# Side-chain changes in a minibinder against TrkA

The target was TrkA, a protein of the bacterial Trk potassium uptake system. Its site consisted of a largely hydrophobic set of strands, bordered by loops and an arginine-bearing helix.

Target sequence: MKRFVVIGLGRFGSWVAQALYEQGFEVIAVDTNEALVDRYTAKVTRAVVADGTEPDTLRQIGAEDADAGVISTGNDLAASILAAMALREVGVERLYAKVSSVRAARAMERFEIDELIFPERESAERIARRLASTTVLDYVQLGEGYSIQEIAIPDAWLGRSLRELALPSRHGVQIVALYDVLADRWNVVPDADAPLTESDIAIVAGDDETLARMTRGIEGGGKRR

Starting binder: MTAEQWSRLIVDLWIDMRKYDRMSRADPGNEEAYRKFLYYKREIRYAAREWLRAAAEEARAAQ

The two are predicted to dock like this:
């Protein structure tokens, strides 16, 4: 069973801790605020009132056996850096840190953090993309610049078959399924020779930059922007 | 599971993800709908990774 240490039970940290626990993982949550610890005691494996920046404290709670550490100490950049150093000192090799500004992200990059998470920015970019686009209907990030997206059929694909488009070999893009809006029907094994129509919606998987390029010309319907 | 079986699961999860996304947007105070949206999004992420693995294995077997 994987073990995770979460330092900080503010909004982001508490949601991460609970989500990992609900997935069946062992979660040790640490916060200096007793009321927050009490609130989440039943929602994680163990919630501890402690200073997560102290290496000896982290050892006492079993952090050295954790597969990863999540740092969410609010706007306190110094605490975030100290927590990262303490987790590294006790032997936690995979570190994830929430940041609240570009400046904090730049500072944290110097401390070998595996992933910096900027949730407000990421959420804002997601909603902005959805509001700005008529062809990207939703997406799920898979990590490492790869995603699965629901898109309307690009104009350049209309009337062409999947065989003619050769998306996997030419672009590294795969069709997971097609949805025929008019028939209200999903097709998970689409006919490679059938022409794509404007009534089709596709679930596609591929590299984020490639998918963005393929959908850019149909985004928003505007011509000269 | 085969790539086709994973695709069918992804579609089912995608339908539910869209349903709860719409519900949570229609009523921002409906925290349950938002949590279900996030749940199905996570399930799709897992299923998509498995789909990619299965598709790659089937492609190698066909060579």

All structures were computed, and each binding outcome was judged from a modelled interface rather than measured.

The binder presented two helices. On the first, Trp14 lay against target Val140, Ile148 and Ile203 and hydrogen-bonded to Glu150, while the second ran past target Leu142 and Gln174. The binder had 63 residues, so all higher numbers belong to TrkA. Each design was made from, and compared with, the best one so far, called the working design.

## The second helix along the strands

With p.Trp51Phe, the binder was predicted to bind much more tightly. Trp51 had rested on target Gln174, Val176 and Ala205. Phenylalanine kept the first two, while binder Leu52 settled against Gln174 and Ala205 and binder Ser7 against Val176. The smaller ring probably let its neighbours sit closer. This became the working design.

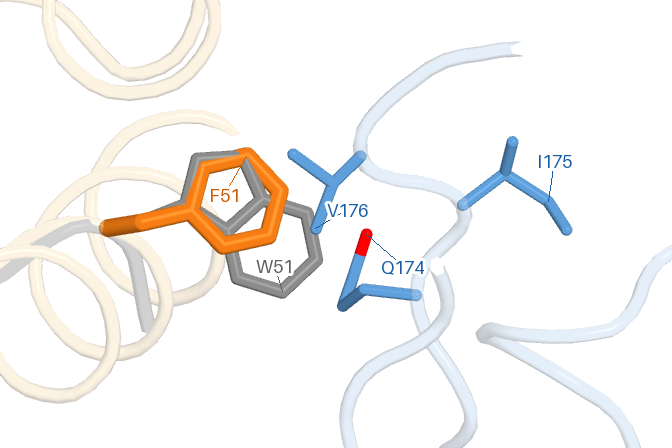
The p.Trp51Phe mutation beside target Gln174 and Val176, with the old side chain gray, the new one orange and target residues blue. These views use one predicted model apiece and draw its polar contacts as dashes; the description keeps to bonds found in a majority of the models.

The pair p.Tyr34Val/p.Arg49Glu reduced predicted binding and was dropped. Position 34 had no stable target contact with either side chain. Arg49 had leaned on target Leu142 and hydrogen-bonded to its backbone, whereas glutamate only grazed it, and binder Ala55 lost Gln174. The missing bond was a plausible cause, though neither mutation was tested alone.

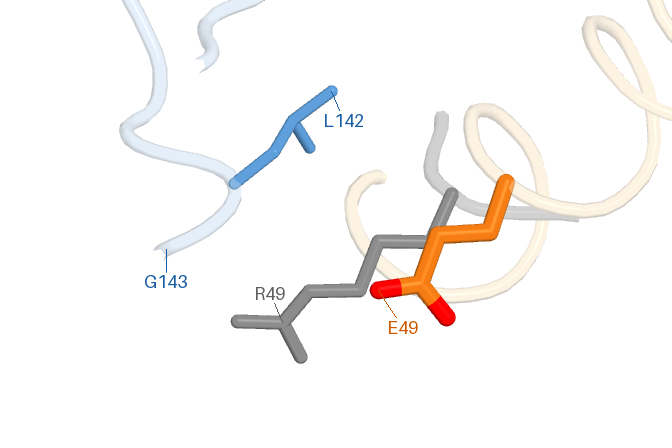
The p.Arg49Glu mutation near target Leu142 and Gly143.

The p.Ile44Val design was predicted to bind better and was carried forward. Isoleucine had packed against target Val140, while valine, one carbon smaller, only brushed Val140 and Ile148. No new contact explained the gain, although relief of crowding was possible.

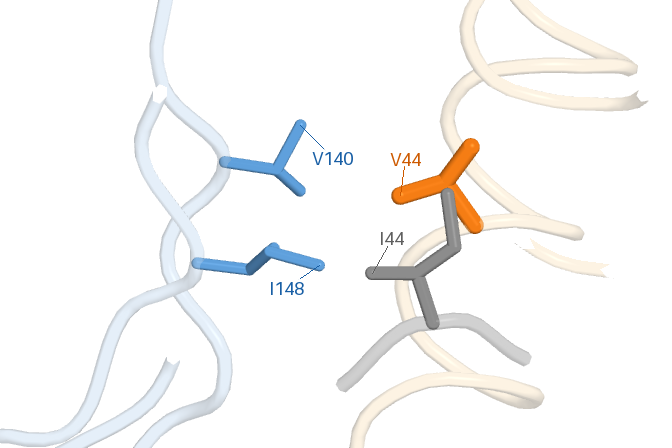
The p.Ile44Val mutation with target Val140 and Ile148.

## The Val188 loop and the central strands

Predicted binding was essentially unchanged by p.Arg8Tyr. Arginine had lain against target Val188. Tyrosine reached Val189 as well, and binder Val11 also met Val188. The added contact brought no clear benefit, so the working design kept Arg8.

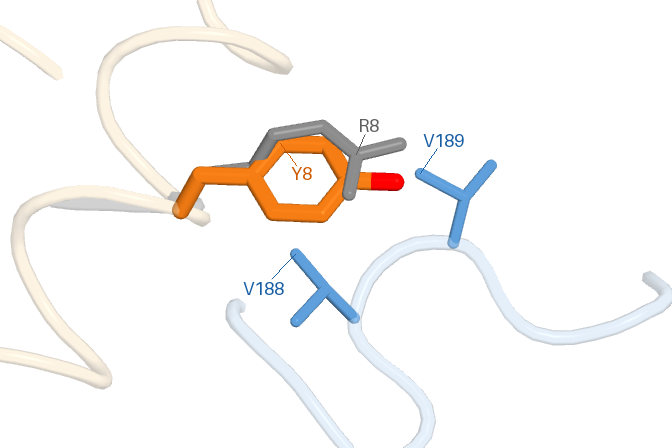
The p.Arg8Tyr mutation beside target Val188 and Val189.

Together, p.Phe37Tyr/p.Ala48Arg were expected to hurt badly and were discarded. Phe37 had made no lasting target contact, but Ala48 had nestled against target Leu142 and Ile148. The variant could not be placed reliably. A long, charged arginine probably did not fit where a methyl group had, though the pairing left this unproven.

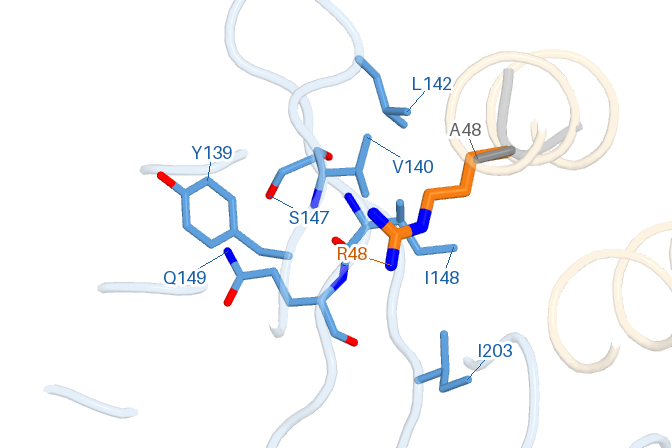
The p.Ala48Arg mutation, overlaid on the earlier pose, among target Val140, Leu142 and Ile148.

The p.Ile10Trp design was predicted to bind far more weakly and was set aside. Ile10 had sat against target Val176, and with tryptophan no dependable arrangement emerged. The bulky indole may have kept the first helix from seating on the strands.

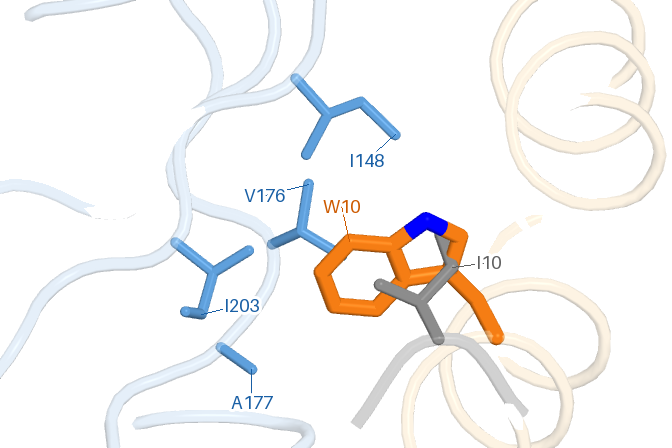
The p.Ile10Trp mutation with target Ile148, Val176 and Ile203.

The charge reversal p.Lys41Glu left predicted binding about the same and was not kept. Both side chains touched target Val140, presumably through their aliphatic stems. The binder shifted, bringing its Tyr34 against target Trp15 and its Asp21 into a salt bridge with Arg126. Binder Arg25 also approached Arg126, and that repulsion may have offset any gain.

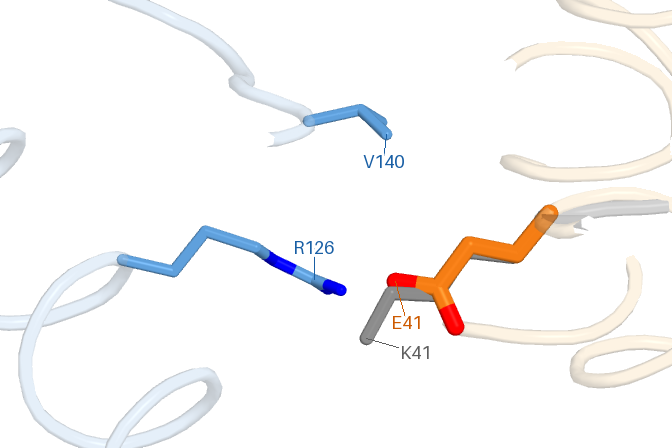
The p.Lys41Glu mutation with target Arg126 and Val140.

For p.Val11Tyr/p.Val44Met, predicted binding was greatly reduced, so both valines stayed. Val11 had packed against target Trp186, and Val44 had lightly touched Val140 and Ile148. The variant's placement was too uncertain to interpret. Both mutations added bulk facing the target, and either could have caused crowding.

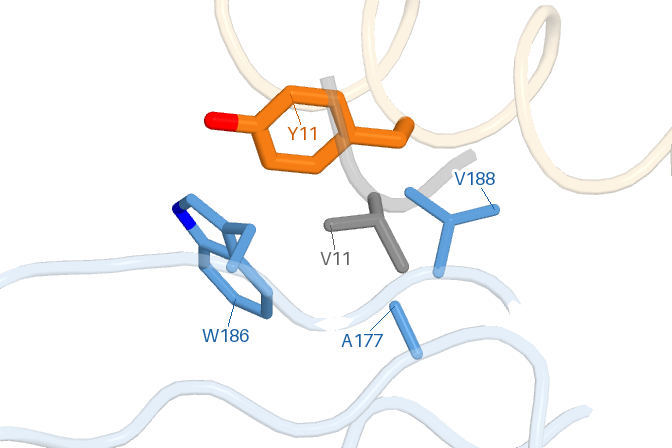
The p.Val11Tyr mutation near target Trp186 and Val188.

## Around Gln174 and Leu142

With p.Leu52Glu, the binder was predicted to bind much worse. Leucine had covered target Gln174 and Ala205. Glutamate lay against Tyr146 instead, and binder Ala55 lost Gln174. A carboxylate is costly to bury, which probably made it a poor substitute. Leu52 was retained.

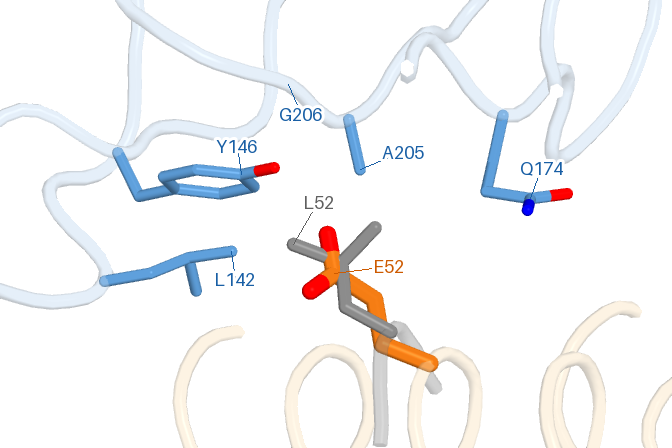
The p.Leu52Glu mutation among target Tyr146, Gln174 and Ala205.

At the same position, p.Leu52Tyr sharply reduced predicted binding and was rejected. Tyrosine kept target Gln174 and Ala205, added Tyr146 and hydrogen-bonded to the Gly172 backbone, so the contacts did not explain the loss. The two replacements suggested a preference for leucine's size and aliphatic shape.

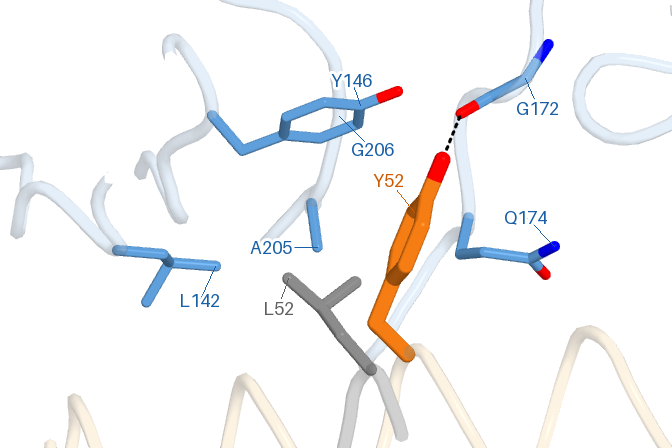
The p.Leu52Tyr mutation with target Tyr146, Gly172, Gln174 and Ala205.

The p.Arg49Lys mutation was expected to make little difference and was not adopted. Lysine stayed against target Leu142 but gave up the backbone hydrogen bond, while binder Arg18 gained contact with Val136. That bond therefore seemed dispensable. If Glu49 had caused the earlier loss, reduced packing or reversed charge was the likelier reason.

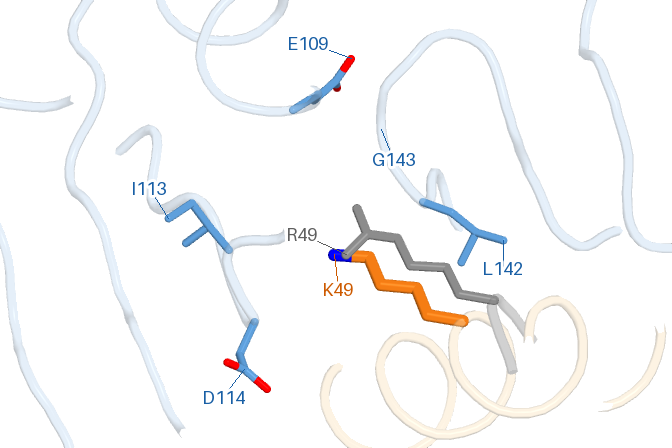
The p.Arg49Lys mutation with target residues including Leu142 and Gly143.

## The Val140 region and the rim of the site

After p.Arg25Gln, predicted binding was effectively unchanged, and Arg25 stayed. Neither side chain held a consistent target contact. Binder Trp14 lost its contact with Asp138 at no evident cost.

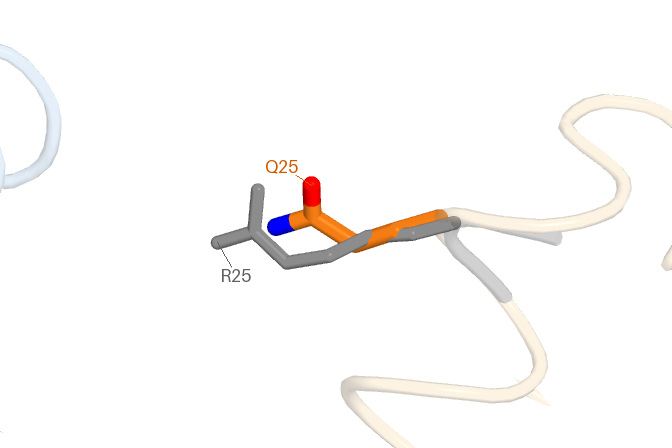
The p.Arg25Gln mutation, with no target residue near enough to draw.

The p.Met17Ser design was predicted to bind more weakly and was dropped. Methionine had rested on target Val140, whereas serine found no regular partner and the binder shifted. The short, polar side chain probably removed a hydrophobic support for the first helix.

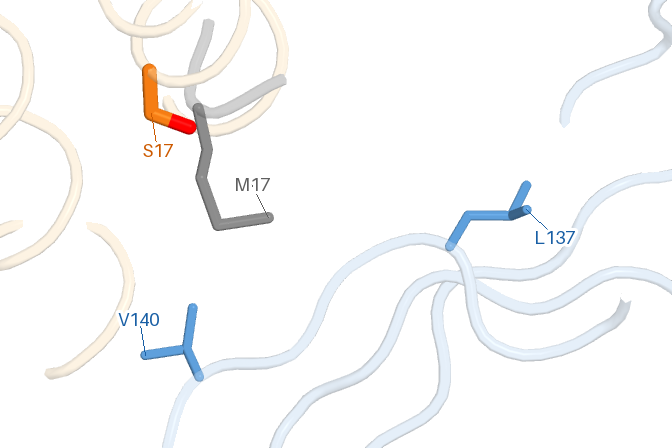
The p.Met17Ser mutation near target Leu137 and Val140.

Combining p.Arg18His/p.Leu52Arg gave far worse predicted binding, and neither was kept. Arg18's salt bridge to target Glu150 gave way to histidine touching and hydrogen-bonding to Asp138. Arg52 lay on Tyr146 in place of Gln174 and Ala205, as Glu52 had. Either change could have been responsible.

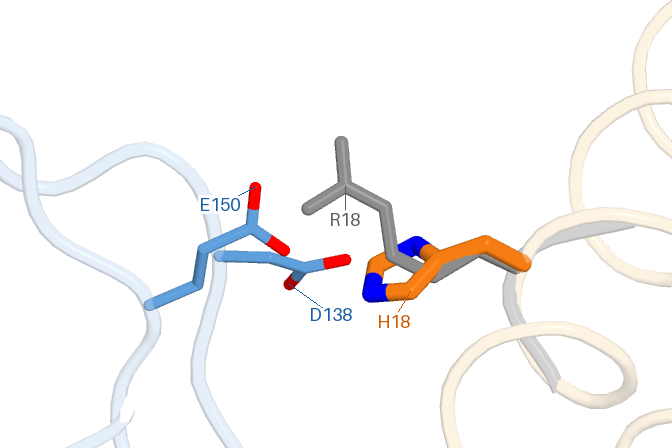
The p.Arg18His mutation with target Asp138 and Glu150.

The pair p.Arg8Val/p.Ala55Tyr was expected to hurt and was set aside. Valine preserved the contact with target Val188. Where Ala55 had simply touched Gln174, tyrosine also hydrogen-bonded to it and reached Pro168. These contacts neither accounted for the decline nor singled out a mutation.

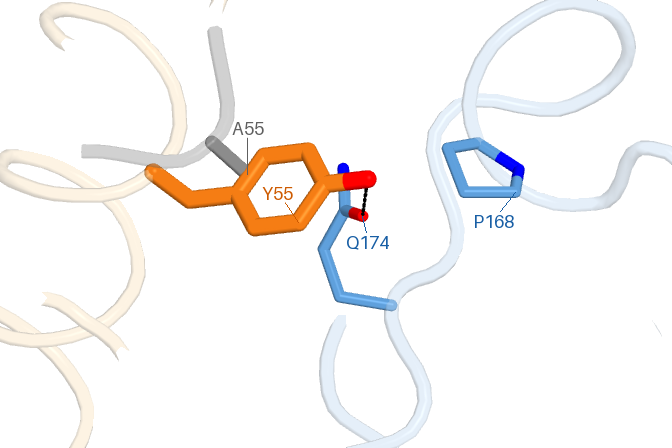
The p.Ala55Tyr mutation beside target Pro168 and Gln174.

With p.Arg8Tyr/p.Arg25Leu, predicted binding improved, and both entered the working design. Tyr8 again extended from target Val188 to Val189, and Leu25 lay against Arg129, where Arg25 had lacked a partner. Binder Val11, Trp14 and Arg18 gained contacts with Val188, Tyr139 and Val136, respectively. Since Tyr8 alone had been neutral, leucine seemed to make the difference, by itself or in concert with it. Gln25 had also been neutral, which pointed to nonpolar packing on the Arg129 stem more than to removal of charge.

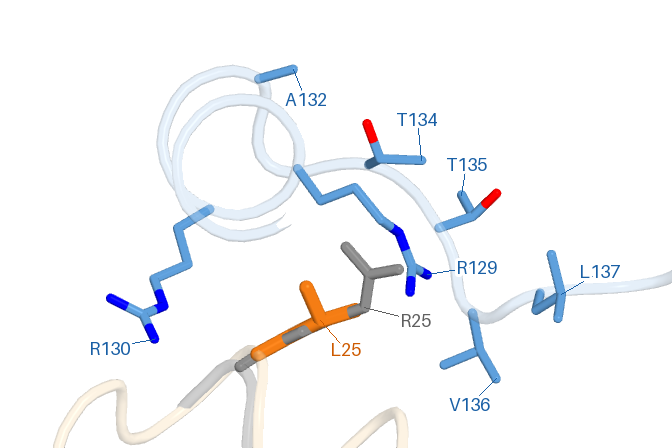
The p.Arg25Leu mutation near target Arg129, Arg130 and Val136.

The p.Lys41Thr design was predicted to bind worse, so Lys41 remained. Lysine by now spanned target Leu137 and Val140, but threonine reached only Val140. Binder Trp14 lost Tyr139, and Arg18 lost its hydrogen bond to the Leu137 backbone. Glutamate had been tolerated here, albeit in an earlier working design, so length or helix propensity may have mattered more than charge.

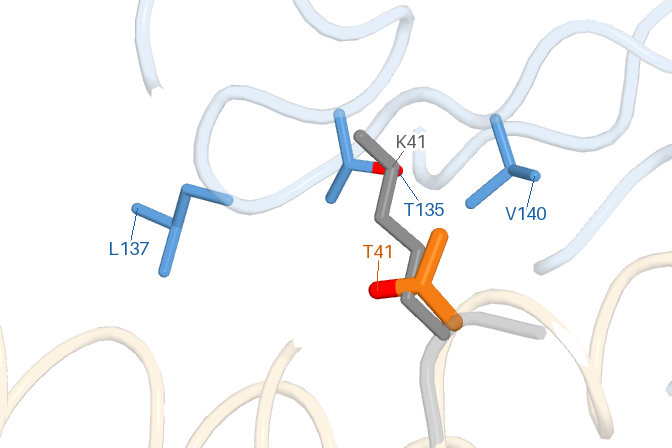
The p.Lys41Thr mutation with target Leu137 and Val140.

## The whole interface

The best design overall carried p.Arg8Tyr/p.Arg25Leu/p.Ile44Val/p.Trp51Phe. It was predicted to bind much more tightly than the start, and its interface was modelled with confidence.

Final binder: MTAEQWSYLIVDLWIDMRKYDRMSLADPGNEEAYRKFLYYKREVRYAAREFLRAAAEEARAAQ

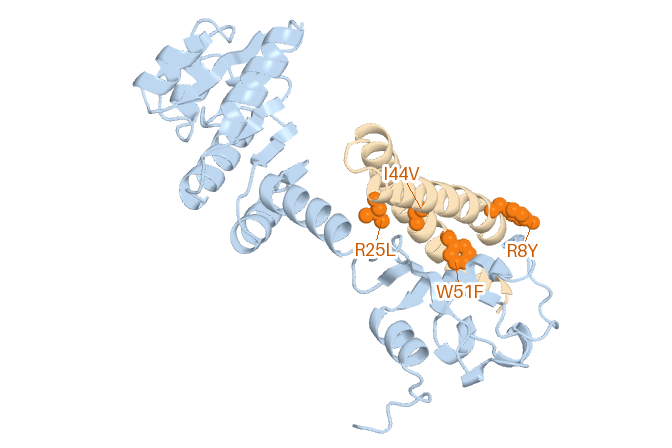
The final complex, with TrkA pale blue, the binder pale orange and side chains that differ from the start as orange spheres.

In this model, binder Trp14 lay across target Ile148 and Ile203 and, with Arg18, engaged Glu150. At the rim, binder Asp21 and Glu31 formed salt bridges with Arg129 and Arg126, respectively. None of these binder residues was varied alone.

The predictions favored a closely fitted hydrophobic face on the binder: Ile10 and Phe51 on target Val176, Leu52 on Gln174 and Ala205, and Met17 and a compact Val44 at Val140. They also favored a long side chain at position 41 and, alongside Tyr8, a nonpolar Leu25 against target Arg129. Paired mutations suggested, less firmly, keeping binder Val11, Ala48 and Ala55 small and positions 18 and 49 positively charged. The predictions argued against tryptophan at 10 or 51, short polar residues at 17 or 41, and charged or aromatic replacements for Leu52.